# A minibinder against a bacterial glyoxalase-like domain protein

The binder covers a methionine-rich stretch of β-strands on a bacterial glyoxalase-like domain protein, along with loops that present a tyrosine, a proline and a phenylalanine. All structures here are computed models, and the outcomes are predictions drawn from them, not measurements.

Target sequence: MKTEASDCQLRVCLTVPDAVAALEWYANVFGGSEVMRMTYPGTEKIMHAEMKIGSSLLMICDEIADFVPRSARTLGNSPVTFMLYTADCDSLFERATASGAQVMMSPSDMFWGDRYCQVIDPFGNRWSLLTHKEDLSFEEMETRKNKFFASLEKSH

Starting binder, 87 residues: SDYRRKYFLQLLLDWIVYLGKKYQKIRGDNSEEARKEKAKLSYNVILSAKEVLKRAKTDEERNALYEVLEAYFTPDEVEEYKRKAQQ

Modelled complex:
Amino acid sequence: MKTEASDCQLRVCLTVPDAVAALEWYANVFGGSEVMRMTYPGTEKIMHAEMKIGSSLLMICDEIADFVPRSARTLGNSPVTFMLYTADCDSLFERATASGAQVMMSPSDMFWGDRYCQVIDPFGNRWSLLTHKEDLSFEEMETRKNKFFASLEKSH
Amino acid sequence: SDYRRKYFLQLLLDWIVYLGKKYQKIRGDNSEEARKEKAKLSYNVILSAKEVLKRAKTDEERNALYEVLEAYFTPDEVEEYKRKAQQ
């Protein structure tokens, strides 16, 4: 039985310190396609921009002092991790780091069946980049999980 | 489509509120720096009002602009901004 297609769509509006630079970076690194942009009248600041990354739409705007929301850079952290599934996360990781992203975790095969890495983009946003490798049963996942954590204890 | 137009109207109205609040904070300041800042804020309000009027399709949407202007500016300022936004 096929699941019914969702009749709603989640969209994210991301506030960044420099939206023009962010649009360029996401185009170059993630292969994003800009759909449109609009500035606040009388300024060069982006009021609203739209970029397609694969099948997803990302909305982007510039941070304006005393105007909410604030960027991850201004906050010094972010409660959000973006997760991008792609056919080759290693290639994507290499492009991101060559383009100034900070490495949080290098590509590695994880016990849950994904290849995984994580970077912070130049605008302070956290991205996990993943490639699905294996479908695991709960039991298989538990076995690998226990082995993984056992190996961490030995690395002391 | 019409959702994007209405969304931009809301963003522009929120921007005008922001500009109006900044104007009010310095309204009584007669320094040269404040006079220049008030002129800049007024100019950006007029530009933003122009963008609202370009996109507005109903009297209700146009009246939303006028209500925002009236909330932050004197009747004389509102008349000036409405006139210049229509040029």
């Amino acid at each position: 039985m096929k699941t019914e297609a969702s009749d709603c769509q989640l969209r994210v509006c991301l506030t960044v310190p420099d939206a023009v630079a962010a649009l360029e970076w996401y185009a170059n690194v993630f292969g994003g396609s800009e759909v449109m942009r609009m500035t606040y009248p009388g300024t060069e600041k982006i009021m609203h921009a739209e970029m397609k990354i694969g099948s997803s739409l990302l909305m982007i705007c510039d941070e304006i002092a005393d105007f909410v929301p604030r960027s991850a850079r201004t906050l010094g952290n972010s409660p959000v991790t973006f997760m991008l599934y792609t056919a080759d996360c290693d290639s994507l990781f290499e492009r991101a780091t060559a383009s100034g992203a900070q490495v949080m975790m290098s590509p590695s095969d994880m016990f849950w069946g994904d290849r995984y890495c994580q970077v912070i983009d130049p605008f302070g946003n956290r991205w996990s980049l993943l490639t699905h490798k294996e479908d695991l049963s709960f039991e298989e996942m538990e076995t690998r999980k226990n082995k993984f954590f056992a190996s961490l204890e030995k690395s002391h | 489509s019409d959702y994007r137009r209405k969304y931009f109207l809301q963003l522009l109205l929120d921007w005008i509120v922001y500009l109006g609040k900044k104007y009010q904070k310095i309204r009584g300041d007669n320094s040269e720096e404040a006079r220049k800042e008030k002129a800049k804020l007024s100019y950006n309000v007029i530009l933003s009002a122009k963008e609202v009027l370009k996109r507005a399709k109903t009297d209700e949407e146009r009246n939303a602009l006028y209500e925002v202007l009236e909330a932050y500016f004197t009747p004389d300022e509102v008349e000036e901004y409405k006139r210049k936004a229509q040029q």

The binder's first helix runs from the target's strand residues Met36, Met38, Met47, His48 and Glu50 to its loop residues Tyr40, Pro41, Ile64 and Phe67. The second helix meets target Pro41 and Met38. At each step, a script makes substitutions in the best binder so far, called the reference.

## Step 1: p.Tyr7His/p.Leu11Phe/p.Ser48Arg

Binder Tyr7 rests on target His48, Leu11 lies against target Met47 and His48, and Ser48 grazes target Pro41. Changing all three gives a large predicted loss. The binder cannot be placed reliably, so no contacts are available to explain it.

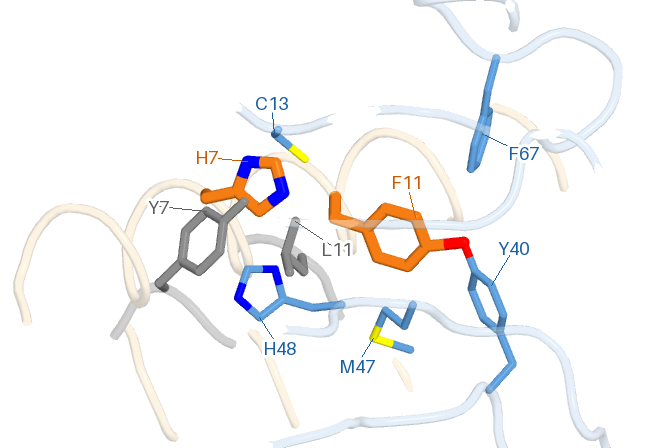
Binder p.Leu11Phe and p.Tyr7His near target Met47 and His48, with old side chains gray, new ones orange and target residues blue. Here and below, any dashes link polar atoms that lie close in one sampled model; some don't hold up in repeat predictions, and the text doesn't count them.

## Step 2: p.Arg4Ala/p.Leu12Ile/p.Asn44His

Binder Arg4 forms a salt bridge with target Glu50, Leu12 sits among target Met38, Pro41 and Met47, and Asn44 brushes target Pro41 and Gly42. Predicted affinity decreases sharply.

His44 meets target Gly42, but Ala4 has no lasting partner and Ile12 keeps only target Met47. Binder Trp15 and Arg55 also lose target Ile64 and Met38, respectively. The missing charge pair and isoleucine's different branching may both contribute.

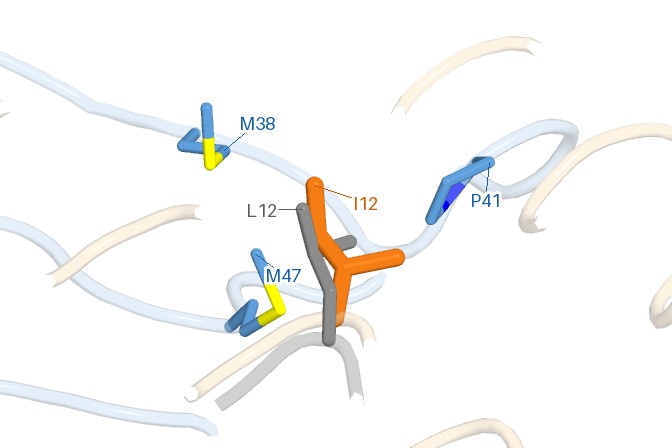
Binder p.Leu12Ile among target Met38, Pro41 and Met47.

## Step 3: p.Arg4Thr/p.Asn44Gln/p.Ser48Ile/p.Glu51Val

Binder Arg4, the partner of target Glu50, changes with three residues around target Pro41: Glu51 leans on that ring, while Asn44 and Ser48 skim it. The modelled interaction gets much weaker. No dependable binding geometry emerges, though threonine could not preserve the salt bridge in any orientation.

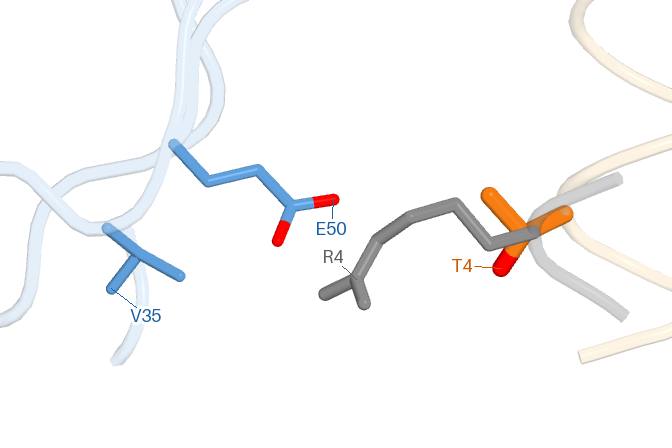
Binder p.Arg4Thr beside target Val35 and Glu50.

## Step 4: p.Tyr7Leu/p.Trp15Phe

Binder Tyr7 contacts target His48, and Trp15 spans target Tyr40, Ile64 and Phe67. The pair gives a predicted gain and becomes the reference.

Leu7 retains target His48. Phe15 keeps both aromatic partners and trades target Ile64 for Pro41. The smaller ring may fit better between the loops, although either substitution could account for the gain.

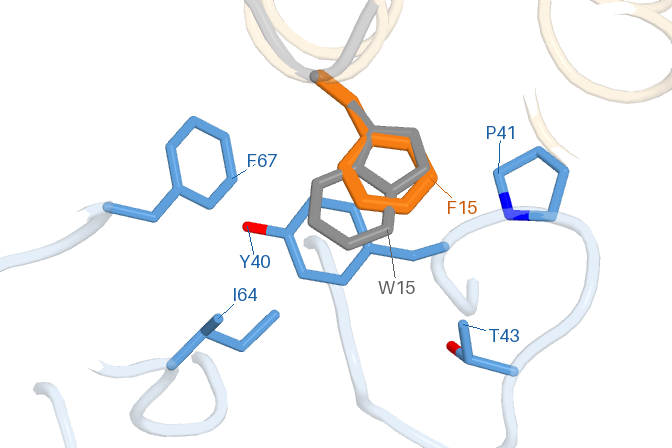
Binder p.Trp15Phe with target Tyr40, Pro41, Ile64 and Phe67.

## Step 5: p.Asp14Gly/p.Asn44Ala

Binder Asp14 lies against target Phe67, and Asn44 lightly touches target Pro41, Gly42 and Thr43. Trimming both is expected to reduce affinity. Gly14 and Ala44 make only glancing contact with target Phe67 and Pro41, respectively. Less surface is probably buried, and glycine may also loosen the helix.

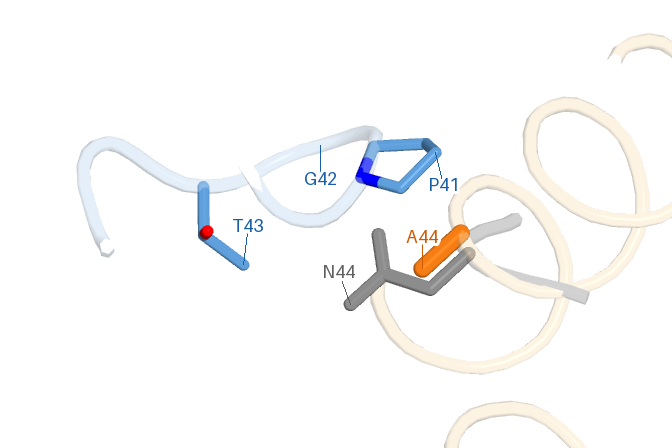
Binder p.Asn44Ala beside target Pro41, Gly42 and Thr43.

## Step 6: p.Phe15Trp/p.Leu47Tyr

Binder Phe15 nestles among target Tyr40, Pro41 and Phe67, and binder Leu47 shares that proline. This variant is inferior by the score.

Trp15 exchanges target Pro41 for Ile64, and Tyr47 covers target Pro41 and Gly42. The result fits a preference for phenylalanine at position 15, but the bulkier residue at 47 could also be responsible.

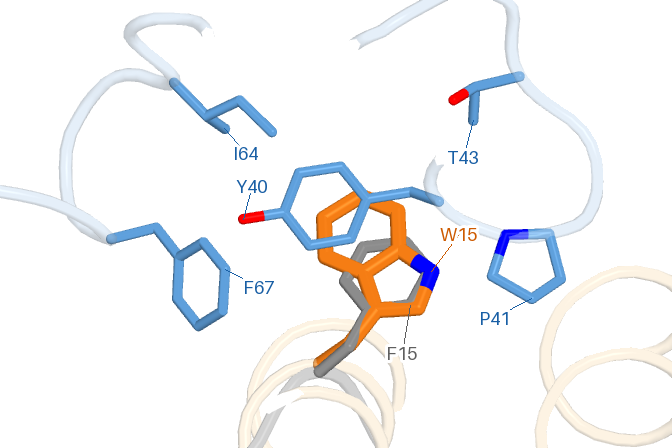
Binder p.Phe15Trp among target Tyr40, Pro41, Ile64 and Phe67.

## Step 7: p.Leu11Lys/p.Tyr18Phe/p.Asn44Met

Binder Leu11 touches target Met47 and His48, Tyr18 lies over target Ile64 and Phe67, and Asn44 skims the target's Pro41 loop. Predicted affinity increases, and all three substitutions are carried forward.

Lys11 stays against target Met47 and hydrogen-bonds to its backbone and to target His48. Phe18 adds target Asp66, and Met44 settles on target Gly42. Binder Phe8 also gains target Met47, and binder Glu51 gains target Met38. Lysine plausibly suits this spot because its hydrocarbon stem covers the methionine while its amine reaches polar partners, but its contribution is not isolated.

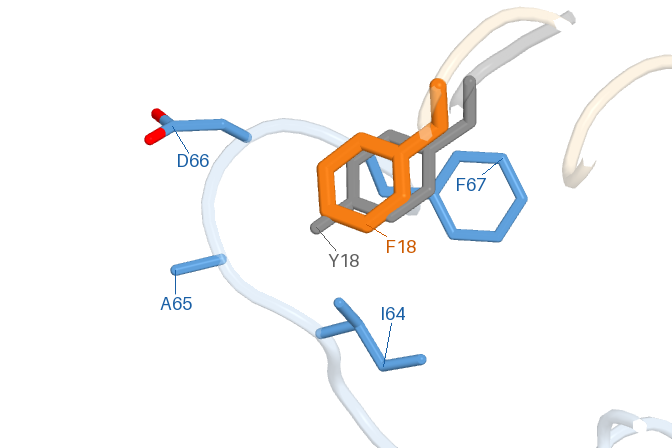
Binder p.Tyr18Phe next to target Ile64, Asp66 and Phe67.

## Step 8: p.Leu7Tyr/p.Glu51Pro

Binder Leu7 sits on target His48, and Glu51 on target Met38. The result is a large predicted loss.

Tyr7 hydrogen-bonds to target His48, but binder Lys11 loses its own bond there. Pro51 makes no persistent contact, and binder Phe8 leaves target Met36 and Met47. Proline probably distorts the second helix, and tyrosine may compete with lysine for the histidine.

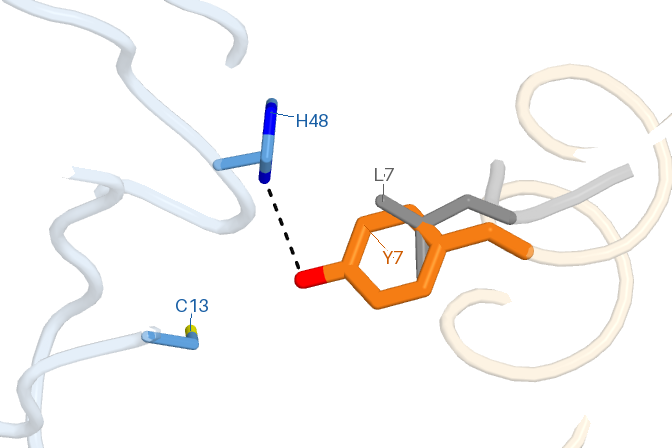
Binder p.Leu7Tyr near target Cys13 and His48.

## Step 9: p.Phe15Tyr/p.Leu47Met

Binder Phe15 and Leu47 both contact target Pro41, with Phe15 also meeting target Tyr40 and Phe67. The modelled interaction gets weaker.

Tyr15 keeps the same partners, but the binder's new Met47 hardly reaches the proline, and binder Phe8 loses the target's Met47. Looser cover of the proline, or an unsatisfied hydroxyl, could explain the cost.

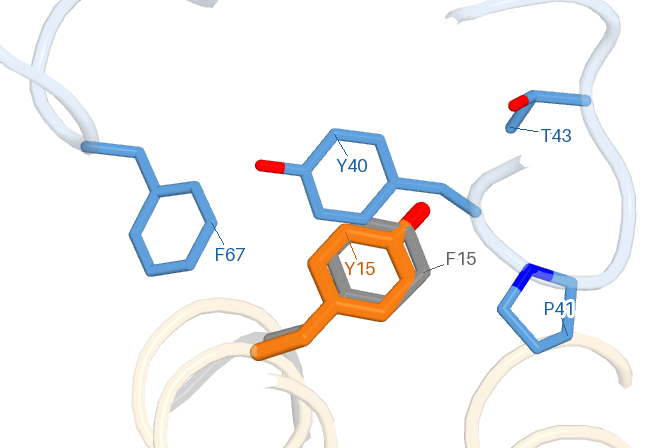
Binder p.Phe15Tyr among target Tyr40, Pro41 and Phe67.

## Step 10: p.Arg4Met/p.Leu47Phe

Binder Arg4 pairs with target Glu50, and Leu47 rests on target Pro41. Replacing them is expected to reduce affinity greatly.

Met4 lies against target His48, and Phe47 only grazes the proline. Binder Leu7 loses its contact with that histidine, Lys11 its hydrogen bond to it, and Phe8 its contact with target Met36. Besides removing the salt bridge, methionine may disturb its neighbours.

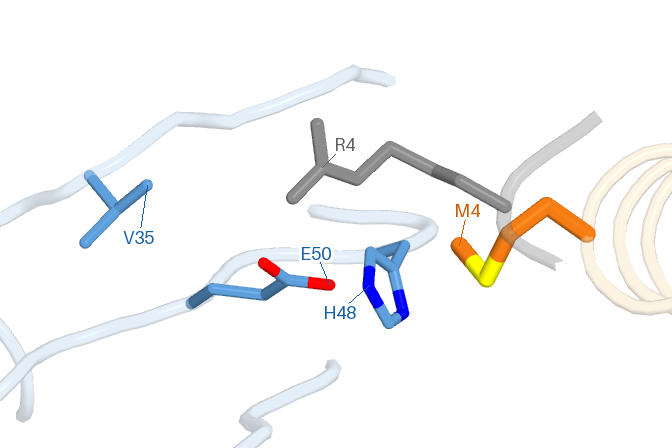
Binder p.Arg4Met with target Val35, His48 and Glu50.

## Step 11: p.Phe8Leu/p.Phe18Ala/p.Glu70Asp

Binder Phe8 covers target Met36, Met38, Met47 and His48, and Phe18 covers target Ile64, Asp66 and Phe67. Binder Glu70 has no regular target partner. Predicted affinity is essentially unchanged, and the reference stays.

Leu8 keeps target Met38 and His48, Ala18 keeps target Phe67, and Asp70 remains unengaged. Binder Lys11 now also leans on target His48. Neither ring seems indispensable, though opposing effects could be cancelling.

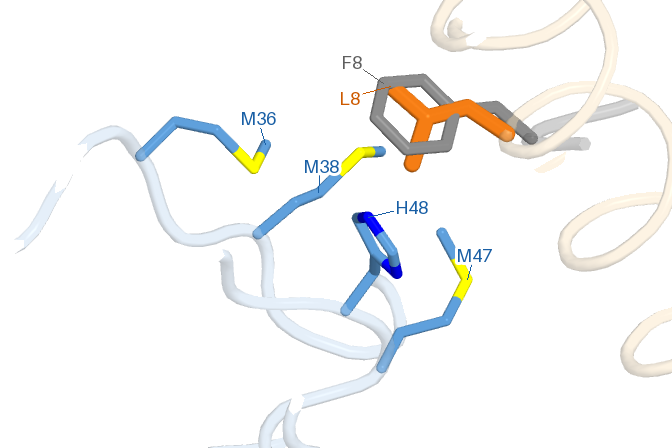
Binder p.Phe8Leu over target Met36, Met38, Met47 and His48.

## Step 12: p.Leu7Ala/p.Asp14Ile/p.Leu47Val

Binder Leu7, Asp14 and Leu47 touch target His48, Phe67 and Pro41, respectively. By the score, the variant is far inferior. Ile14 and Val47 keep their partners, whereas Ala7 has none. Alanine may be too short to reach the strands, and two new β-branched residues may strain the helices.

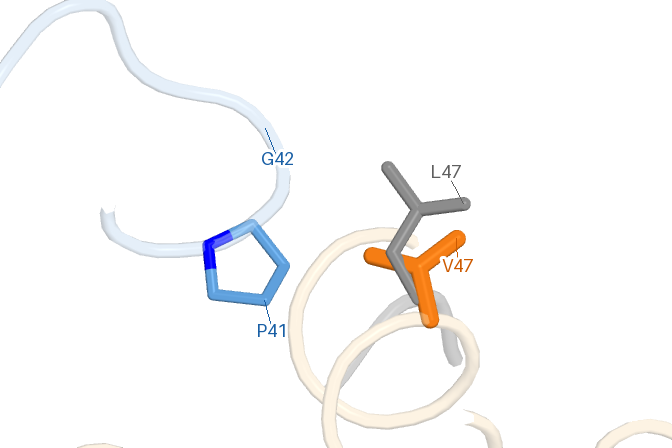
Binder p.Leu47Val beside target Pro41 and Gly42.

## Step 13: p.Phe15Trp/p.Ser48Ala/p.Glu51Asp/p.Lys57Asp

Binder Phe15 meets target Tyr40, Pro41 and Phe67, Ser48 brushes the proline, and Glu51 contacts target Met38. Lys57, in a binder loop, has no stable target contact. Together the substitutions give a predicted loss.

Trp15 now touches target Tyr40 and Thr43, Ala48 and Asp51 make only marginal contact, and Asp57 stays free. Binder Tyr3 gains a hydrogen bond to target Glu50. Tryptophan again leaves the proline, suggesting a poorer fit, and the shorter Asp51 may add to the cost.

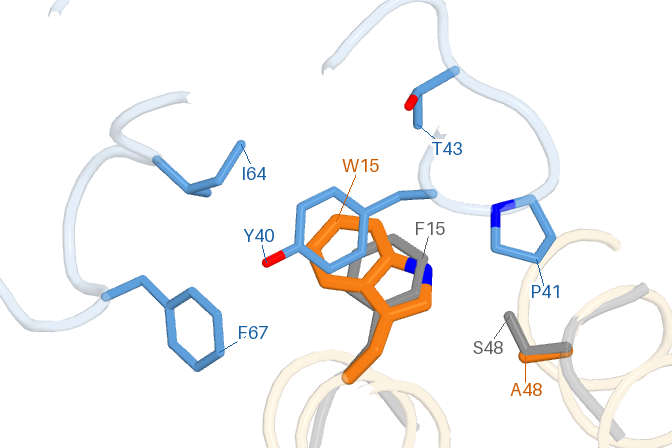
Binder p.Phe15Trp and p.Ser48Ala near target Tyr40, Pro41, Thr43 and Phe67.

## Step 14: p.Leu12Glu/p.Phe18Pro/p.Leu47Ile/p.Arg55Gln

Binder Leu12 sits among target Met38, Pro41 and Met47, and Phe18 on the target's Phe67 loop. Binder Leu47 and Arg55 touch target Pro41 and Met38, respectively. Predicted affinity decreases steeply, and the binder's placement becomes too uncertain to read contacts. A charge in a nonpolar patch and a proline within a helix are both likely liabilities.

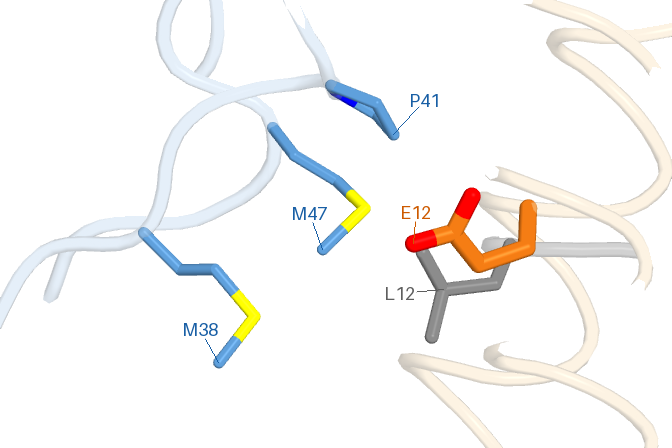
Binder p.Leu12Glu among target Met38, Pro41 and Met47.

## Step 15: p.Asp2Glu/p.Phe8Ile/p.Asp14Asn/p.Gln86Arg

Binder Phe8 spreads over target Met36, Met38, Met47 and His48, and Asp14 touches target Phe67. Binder Asp2 and Gln86 have no consistent partners. The combination is expected to enhance affinity and becomes the reference.

Ile8 keeps only target Met38, Asn14 retains target Phe67, and Glu2 and Arg86 remain unengaged. Binder Leu7 gains target Met59, while Phe18 loses target Asp66. A smaller residue at 8 may let the helix settle differently, and a neutral amide may suit the phenyl ring better than a carboxylate. The contacts alone do not settle the cause.

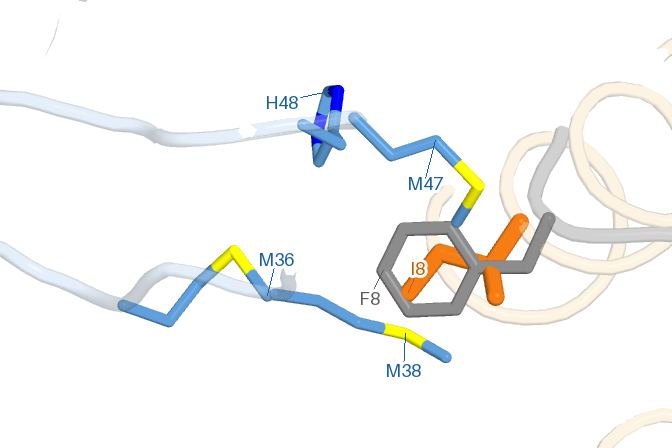
Binder p.Phe8Ile over target Met36, Met38, Met47 and His48.

## Step 16: p.Phe18Ile/p.Met44Ile

Binder Phe18 lies on target Ile64 and Phe67, and Met44 on target Gly42. The modelled interaction gets far weaker.

Ile18 keeps only target Phe67, and Ile44 just brushes target Pro41. Binder Phe15 and Leu47 lose target Phe67 and Pro41, respectively. Since alanine at 18 is tolerated in step 11, ring loss alone is an unlikely explanation. β-branching, or removal of Met44, may unsettle the fit at both loops.

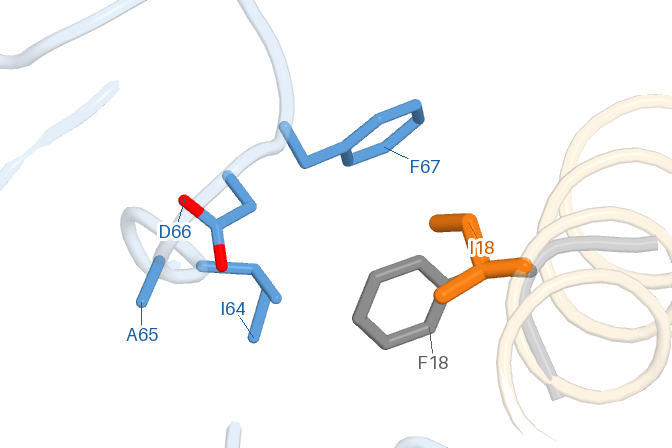
Binder p.Phe18Ile next to target Ile64, Asp66 and Phe67.

## What this target wants from a binder

The best design comes from step 15 and is far superior to the start by the score, with a confidently predicted interface. It carries p.Asp2Glu/p.Tyr7Leu/p.Phe8Ile/p.Leu11Lys/p.Asp14Asn/p.Trp15Phe/p.Tyr18Phe/p.Asn44Met/p.Gln86Arg.

Final binder: SEYRRKLILQKLLNFIVFLGKKYQKIRGDNSEEARKEKAKLSYMVILSAKEVLKRAKTDEERNALYEVLEAYFTPDEVEEYKRKARQ

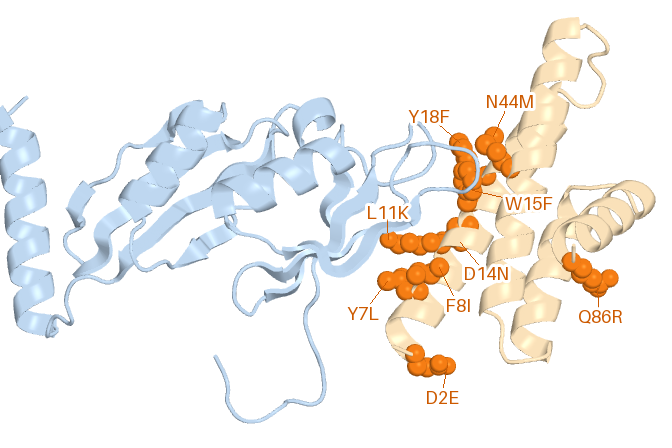
The final complex, with the target pale blue, the binder pale orange and side chains that differ from the start as orange spheres.

Every step changes several residues, so individual preferences are inferences. Along the strands, the predictions favor two polar anchors: binder Arg4 paired with target Glu50, and binder Lys11 hydrogen-bonded to target His48 and the Met47 backbone. Around them they favor medium aliphatic side chains, with binder Leu7 joining Tyr3 on target Met59, Ile8 on target Met38, and Leu12 among target Met38, Pro41 and Met47.

At the loops, they favor binder Phe15 between target Tyr40, Pro41 and Phe67, with binder Asn14 and Phe18 also against that phenylalanine. From the binder's second helix, Met44 covers target Gly42, Leu47 covers target Pro41, and the long side chains of Glu51 and Arg55 lie on target Met38.

The predictions disfavor binders that give up Arg4, Leu12 or Leu47, enlarge Phe15, or shrink position 7 to alanine. They also argue against introducing proline or glycine into the contacting helices.